Interviewer: How does an antibody grip a largely helical surface where greasy side chains lie among charged ones, which are costly to strip of water? The target is the speckle-type POZ protein B-like of Uloborus diversus, possibly a single domain of it.

Its sequence is: MFVSNLKENQENVVDLIDMDSTVAKAMLLYIYTREVDALSPEKTLELYVAADRYMLTELKEECRQYLSENMSSENVGEVFEIAELHSDDVLLKAAKNFFARNVKSILESEAWKEYSAQKPSPSVELLSYAIASNDLFCLK

The starting antibody Fv is: VH: EVQLVESGGGLVQPGGSLRLSCAASGFDIYFYGMHWVRQATGKGLEWVSGIDYFGDKYYPDSVKGRFTISRENAKNSLYLQMNSLRAGDTAVYYCARSPRFLSRSNRGMAVWGQGTTVTVSS VL: DIQMTQSPSTLSASVGDRVTITCRASQSIGKALAWYQQKPGKAPKLLIYKASNLESGVPSRFSGSGSGTEFTLTISSLQPDDFATYYCKQSLIGNTFGQGTKVEIK

A model of the two together, with the target as the first chain:
Amino acid sequence: MFVSNLKENQENVVDLIDMDSTVAKAMLLYIYTREVDALSPEKTLELYVAADRYMLTELKEECRQYLSENMSSENVGEVFEIAELHSDDVLLKAAKNFFARNVKSILESEAWKEYSAQKPSPSVELLSYAIASNDLFCLK
Amino acid sequence: EVQLVESGGGLVQPGGSLRLSCAASGFDIYFYGMHWVRQATGKGLEWVSGIDYFGDKYYPDSVKGRFTISRENAKNSLYLQMNSLRAGDTAVYYCARSPRFLSRSNRGMAVWGQGTTVTVSS
Amino acid sequence: DIQMTQSPSTLSASVGDRVTITCRASQSIGKALAWYQQKPGKAPKLLIYKASNLESGVPSRFSGSGSGTEFTLTISSLQPDDFATYYCKQSLIGNTFGQGTKVEIK
């Protein structure tokens, strides 16, 4: 029972050896202790994806909450796409609202220029949302 | 430890088809961008396909409509289906891994296989 | 597609020489550029990513610079192991390699 769970977790650890060491350690910490380490937004996004991959639902929800509060021009496009891929309505709305509130600075960033060249369809979707949201704000 | 091993190359006539495979070990391809790059004898490198974490597939004009990239996460394997082959497709085909999906983590293609040879000849 | 043009196509140099290879993009690619080294019969080896970042295990005599449309790979003091073909690659829209620069012993 307990020994069987430890063996299973050790086999999952072997599968995780090639992932980023900080993310792997955070996942291992959660598996053995149910505690979630503080990570950078970039590492938390990796942990979100890993948690989904390995069906760690509570860990995924912790990562979702953190990401919703810790976005930047560096990651907003990827967070948007990940939220769409995973049907995460909470995270999706957080990404759209963050983009709309920060549209001018995001559009001027090097990270967004690179992202939008690579991913034109999500970029248009985010821009359309921002235009609609800012027009409504201006009418107030 | 991290390895990519290509297979499925061979001799094929113009207009024929061939399916290349790339077996990954030491990592889970689910998390990474994966690519095919070819090189004709005495020529430069040419990127011919990519697939990202989101499942989006990318092709240059030279192979678009003829080549299809795919992956099978359960087998940790990448594939290239090549149809309507031409003499100009004769090359060594490399499988390569790019960094994970994160922004600003584009560190180029740091992991490469040793290649498999495709010869298109009548 | 974004075109990448390398110069020179071939370069003859001696051990100890400073070698400079230039790569030009047909439109701005920011810093989405990598440099690769390839020896005959071998897979390419990543040297530089994001225009100027040295990949782990690559000797410090290699350096990269540039942004936008013009990029440079420099080998500060050429070593016998450095005689190879060098490729730049853009990664902004798809991937495009330059035609390569062969560095030969003189």

Designer: The structures here, and every verdict on whether a mutation strengthens, weakens or maintains binding, are computed rather than measured. H: and L: mark the antibody's heavy and light chains, and target residues have no prefix. Numbering is sequential along each chain. Each step starts from the template, the best design so far.

Interviewer: What does L:A32L do?

Designer: L:Ala32, in CDR-L1, has no lasting contact with the target. The mutation comes out ahead in the prediction and enters the template. Leucine reaches Glu114, probably covering carbon atoms that alanine is too short to meet.

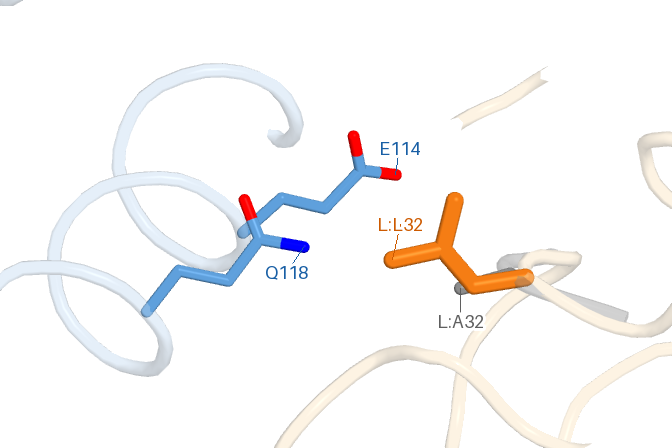
L:A32L near Glu114 and Gln118, with the old side chain gray, the new one orange and target residues blue. Only one of the repeated predictions is pictured each time, with dashes for its possible hydrogen bonds; only those that persist from model to model count as bonds in the text.

Interviewer: And H:F54H with H:L102D?

Designer: H:Phe54, in CDR-H2, rests on Glu81 and Ile82, and H:Leu102, in CDR-H3, on Glu42, Leu45 and Glu46. The pair is computed to be strongly unfavorable and is dropped. Histidine keeps the old partners and adds Leu85, but aspartate loses touch. Repulsion from the glutamates is plausible, though the two effects cannot be separated.

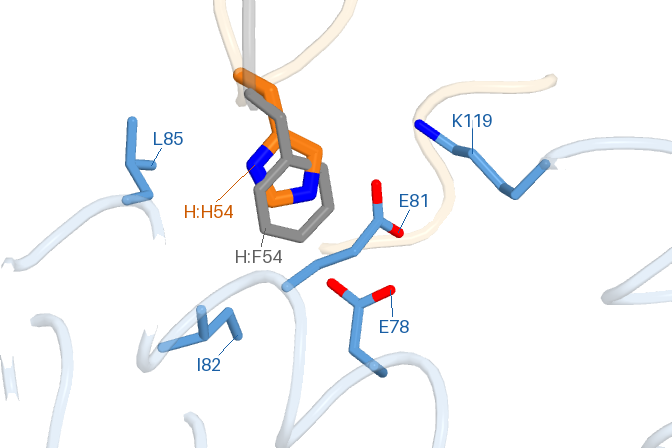
H:F54H near Glu81, Ile82 and Leu85.

Interviewer: What about H:F54Q alone?

Designer: It replaces the same ring over Glu81 and Ile82. This is expected to hurt, so phenylalanine stays. Glutamine retains only Glu81, suggesting that a polar amide is a poor partner for Ile82.

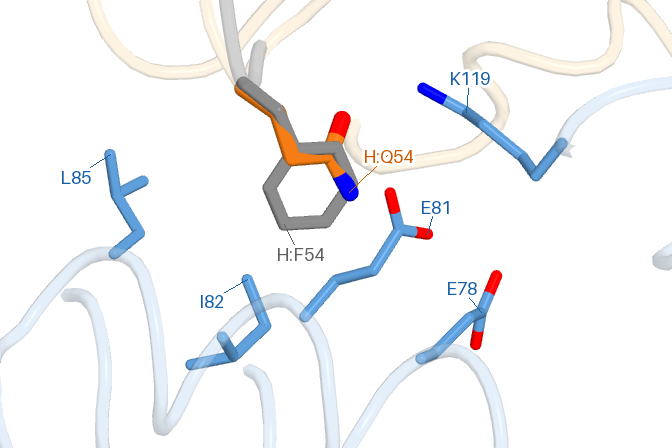
H:F54Q near Glu81, Ile82 and Leu85.

Interviewer: And H:Y30K with H:F54L?

Designer: H:Tyr30, in CDR-H1, lies against Arg53, while H:Phe54 covers Glu81 and Ile82. The variant comes out far behind in the prediction and is discarded. It has no reliable modelled placement, so contacts cannot explain why. Lysine might repel Arg53, but neither mutation is isolated.

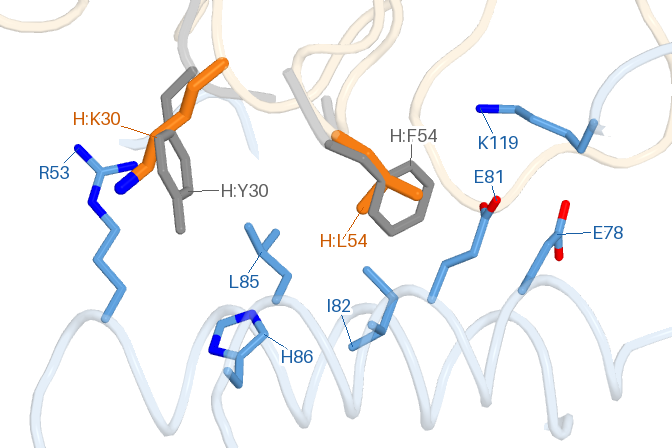
H:Y30K and H:F54L with Arg53, Glu81 and Ile82.

Interviewer: What happens with H:Y32L?

Designer: H:Tyr32, in CDR-H1, touches Asp18 and hydrogen bonds to it. The swap is predicted to be harmless, though no gain, and the template stands. Leucine finds no stable partner, H:Leu102 leaves Leu45 and Glu46, and H:Phe54 picks up Leu85. The bond to Asp18 seems dispensable.

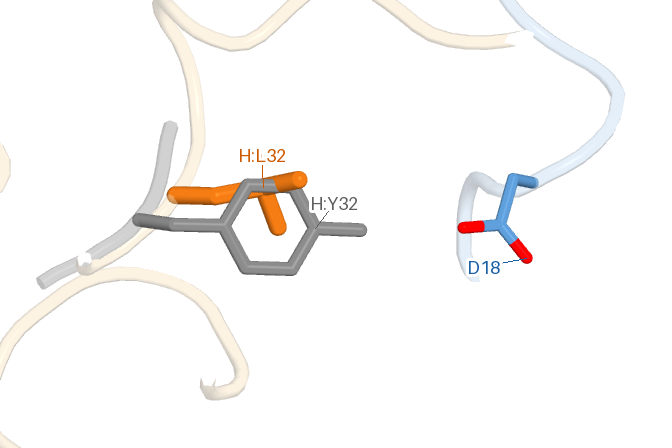
H:Y32L beside Asp18.

Interviewer: And H:F54R?

Designer: Arginine replaces the ring on Glu81 and Ile82. It is computed to be unfavorable and is not kept. It touches Glu81 and Leu85, hydrogen bonds to the Glu81 backbone and forms a salt bridge with Glu84. Like glutamine, however, it loses Ile82, and the polar gains apparently fail to compensate.

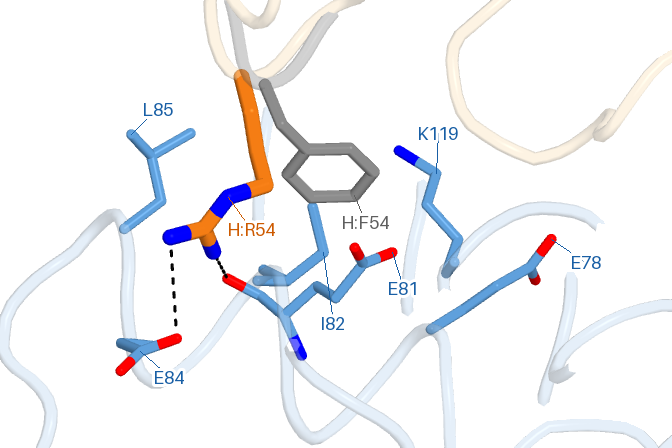
H:F54R among Glu81, Ile82, Glu84 and Leu85.

Interviewer: How does H:R104A fare?

Designer: In the template, H:Arg104 of CDR-H3 forms a salt bridge with Glu78. The mutation comes out about level in the prediction, and arginine remains. Alanine makes no persistent contact, and H:Tyr32 lets go of Asp18. Perhaps the bridge earns little more than it costs in lost hydration.

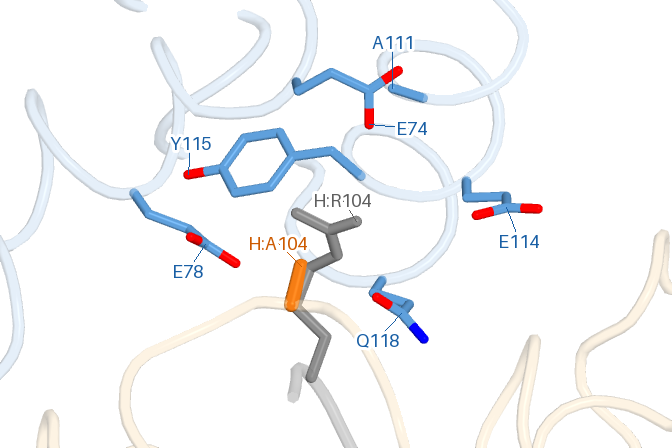
H:R104A with Glu74, Glu78 and Glu114.

Interviewer: What about L:G30Y?

Designer: L:Gly30, in CDR-L1, has no side chain and no regular partner. The mutation is predicted to be helpful and joins the template. Tyrosine lies across Glu110, Lys113 and Glu114, whose carbon stems probably offer the ring a platform despite their charged tips.

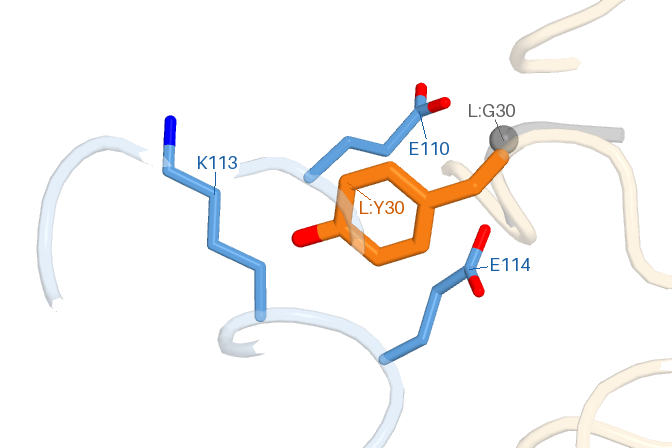
L:G30Y beside Glu110, Lys113 and Glu114.

Interviewer: And H:R100Y with H:F101M?

Designer: In CDR-H3, H:Arg100 pairs with the charge of Glu46, and H:Phe101 leans on Glu46 and Val49. This step is computed to be favorable, and both mutations carry forward. Tyrosine meets Met19 and Glu46 and hydrogen bonds to the latter's backbone. Methionine has no settled contact, while H:Arg104 gains a salt bridge to Glu114. The new packing may outweigh the lost charge pair, but neither mutation can claim the credit.

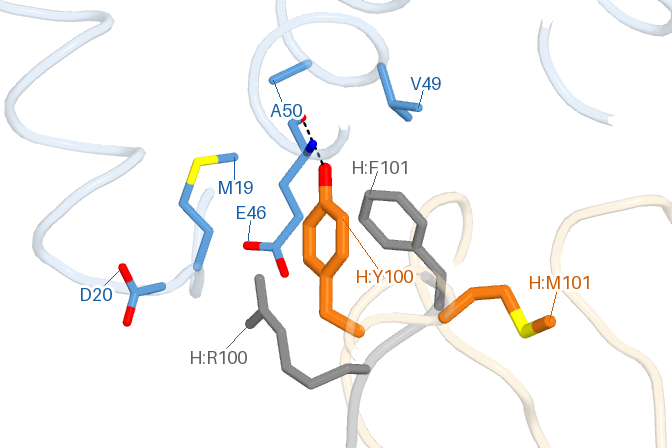
H:R100Y and H:F101M with Met19, Glu46 and Val49.

Interviewer: What of H:F31K, H:F54M and H:Y100F together?

Designer: H:Phe31, in CDR-H1, nestles among Met19, Val49, Ala50, Arg53 and Tyr54. H:Phe54 now covers Glu81, Ile82 and Leu85, and H:Tyr100 meets Met19 and Glu46. The combination is expected to hurt badly and is set aside. Lysine gives up that packing and puts a positive charge near Arg53. Methionine misses Ile82, and H:Phe100 loses Met19 and the backbone bond. I suspect lysine most, though any of them could contribute.

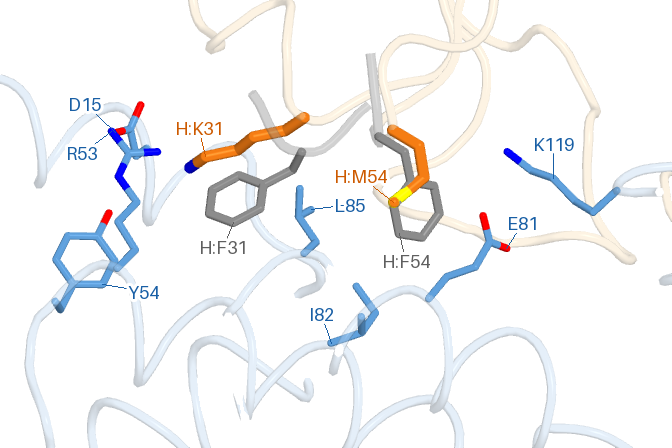
H:F31K and H:F54M with Arg53, Tyr54, Ile82 and Leu85.

Interviewer: And H:P99L, H:S105R and H:M109F?

Designer: All lie in CDR-H3, where H:Ser105 grazes Glu42 and the other two have no consistent target contact. The trio comes out ahead in the prediction and is adopted. Arginine forms a salt bridge with Glu78 and hydrogen bonds to the Glu74 backbone, while H:Tyr100 loses Glu46 and H:Arg104 its bridge to Glu114. Arginine plausibly suits this acidic patch. H:Leu99 and H:Phe109 stay off the target but might help by shaping the loop.

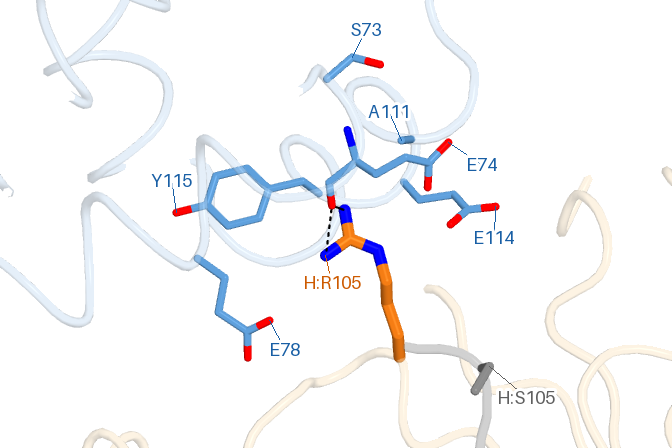
H:S105R near Glu74 and Glu78, with the old binder laid onto the new pose.

Interviewer: What does L:Y30K do?

Designer: L:Tyr30 spans Glu110, Lys113 and Glu114. Replacing it is predicted to be very harmful, so it stays. Lysine forms a salt bridge with Glu110 and still touches Glu114, but loses Lys113. Broad coverage by a ring seems to matter more here than pairing charges.

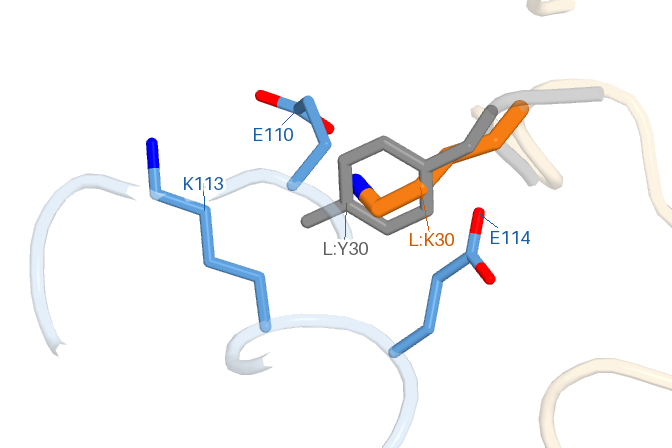
L:Y30K beside Glu110, Lys113 and Glu114.

Interviewer: And H:F31L with L:L92R?

Designer: H:Phe31 occupies its patch around Val49 and Tyr54. L:Leu92, in CDR-L3, contacts Glu114 and Ala117, and its backbone hydrogen bonds to Gln118. The pair falls far behind in the prediction, leaving the template unchanged. No trustworthy arrangement emerges, so lost packing at either site is only a guess.

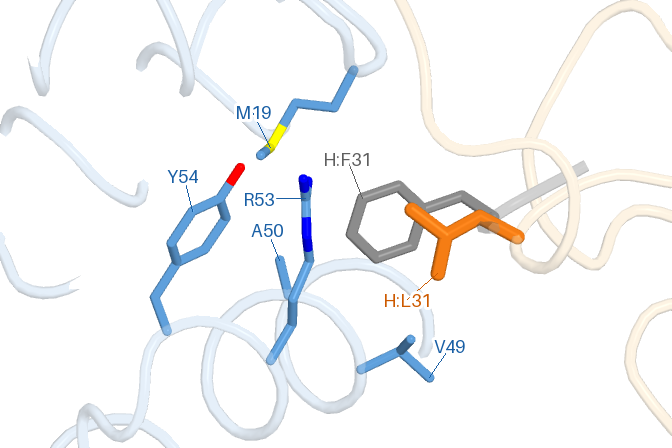
H:F31L with Met19, Val49, Ala50, Arg53 and Tyr54.

Interviewer: How about L:L92P?

Designer: This changes only the leucine facing Glu114, Ala117 and Gln118. It is computed to be unfavorable and is left out. Proline merely brushes Ala117 and Gln118, without the hydrogen bond. Its short reach and constrained backbone are likely reasons.

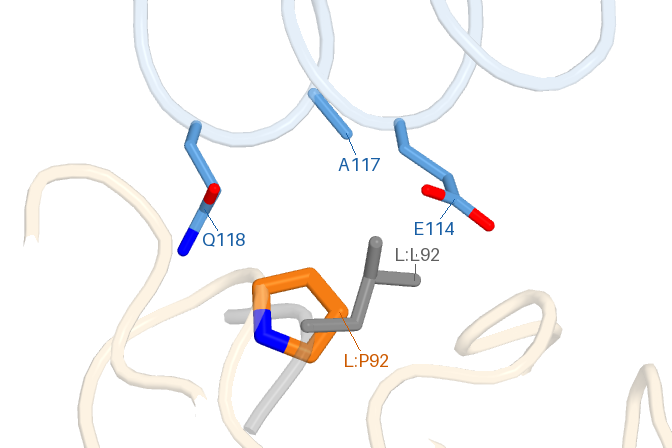
L:L92P near Glu114, Ala117 and Gln118.

Interviewer: And H:Y30T?

Designer: That removes the ring lying against Arg53. It is expected to hurt, and tyrosine is retained. Threonine hydrogen bonds to Arg53, but this probably cannot replace a broad aromatic face against arginine.

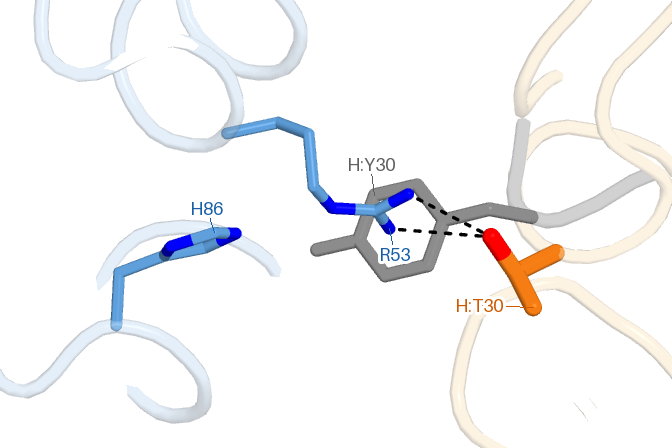
H:Y30T near Arg53 and His86.

Interviewer: Which design is best overall?

Designer: The template carrying L:G30Y, L:A32L, H:P99L, H:R100Y, H:F101M, H:S105R and H:M109F. It comes out far ahead of the start in the prediction, with a confidently modelled interface.

Its sequence is: VH: EVQLVESGGGLVQPGGSLRLSCAASGFDIYFYGMHWVRQATGKGLEWVSGIDYFGDKYYPDSVKGRFTISRENAKNSLYLQMNSLRAGDTAVYYCARSLYMLSRRNRGFAVWGQGTTVTVSS VL: DIQMTQSPSTLSASVGDRVTITCRASQSIYKLLAWYQQKPGKAPKLLIYKASNLESGVPSRFSGSGSGTEFTLTISSLQPDDFATYYCKQSLIGNTFGQGTKVEIK

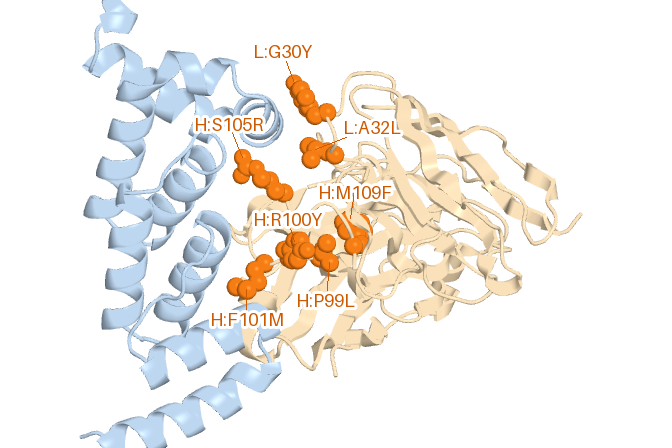
The whole final complex, with the target pale blue, the binder pale orange and side chains that differ from the start as orange spheres.

Interviewer: So what does this target want from a binder?

Designer: The predictions favor aromatic rings at H:Phe54 over Ile82, H:Tyr30 against Arg53, and L:Tyr30 across Glu110, Lys113 and Glu114. H:Phe31 also looks central, though it changes only alongside other residues. L:Leu32 and L:Leu92 add nonpolar packing around Glu114.

In the favored CDR-H3, whose gains come in groups, H:Arg105 pairs with Glu78, H:Leu102 covers Leu45, Glu46 and Val49, and H:Met101 now reaches Asp20, Val23 and Glu46. H:Tyr53 on Val49, Ile82 and Leu85, and the salt bridges from H:Asp52 and H:Asp56 to Lys119, persist but are untested.

The predictions argue against proline in place of L:Leu92 and, less certainly, against like charges near Arg53 or Glu46. Above all, they disfavor trading a well-packed ring for a hydrogen bond or salt bridge.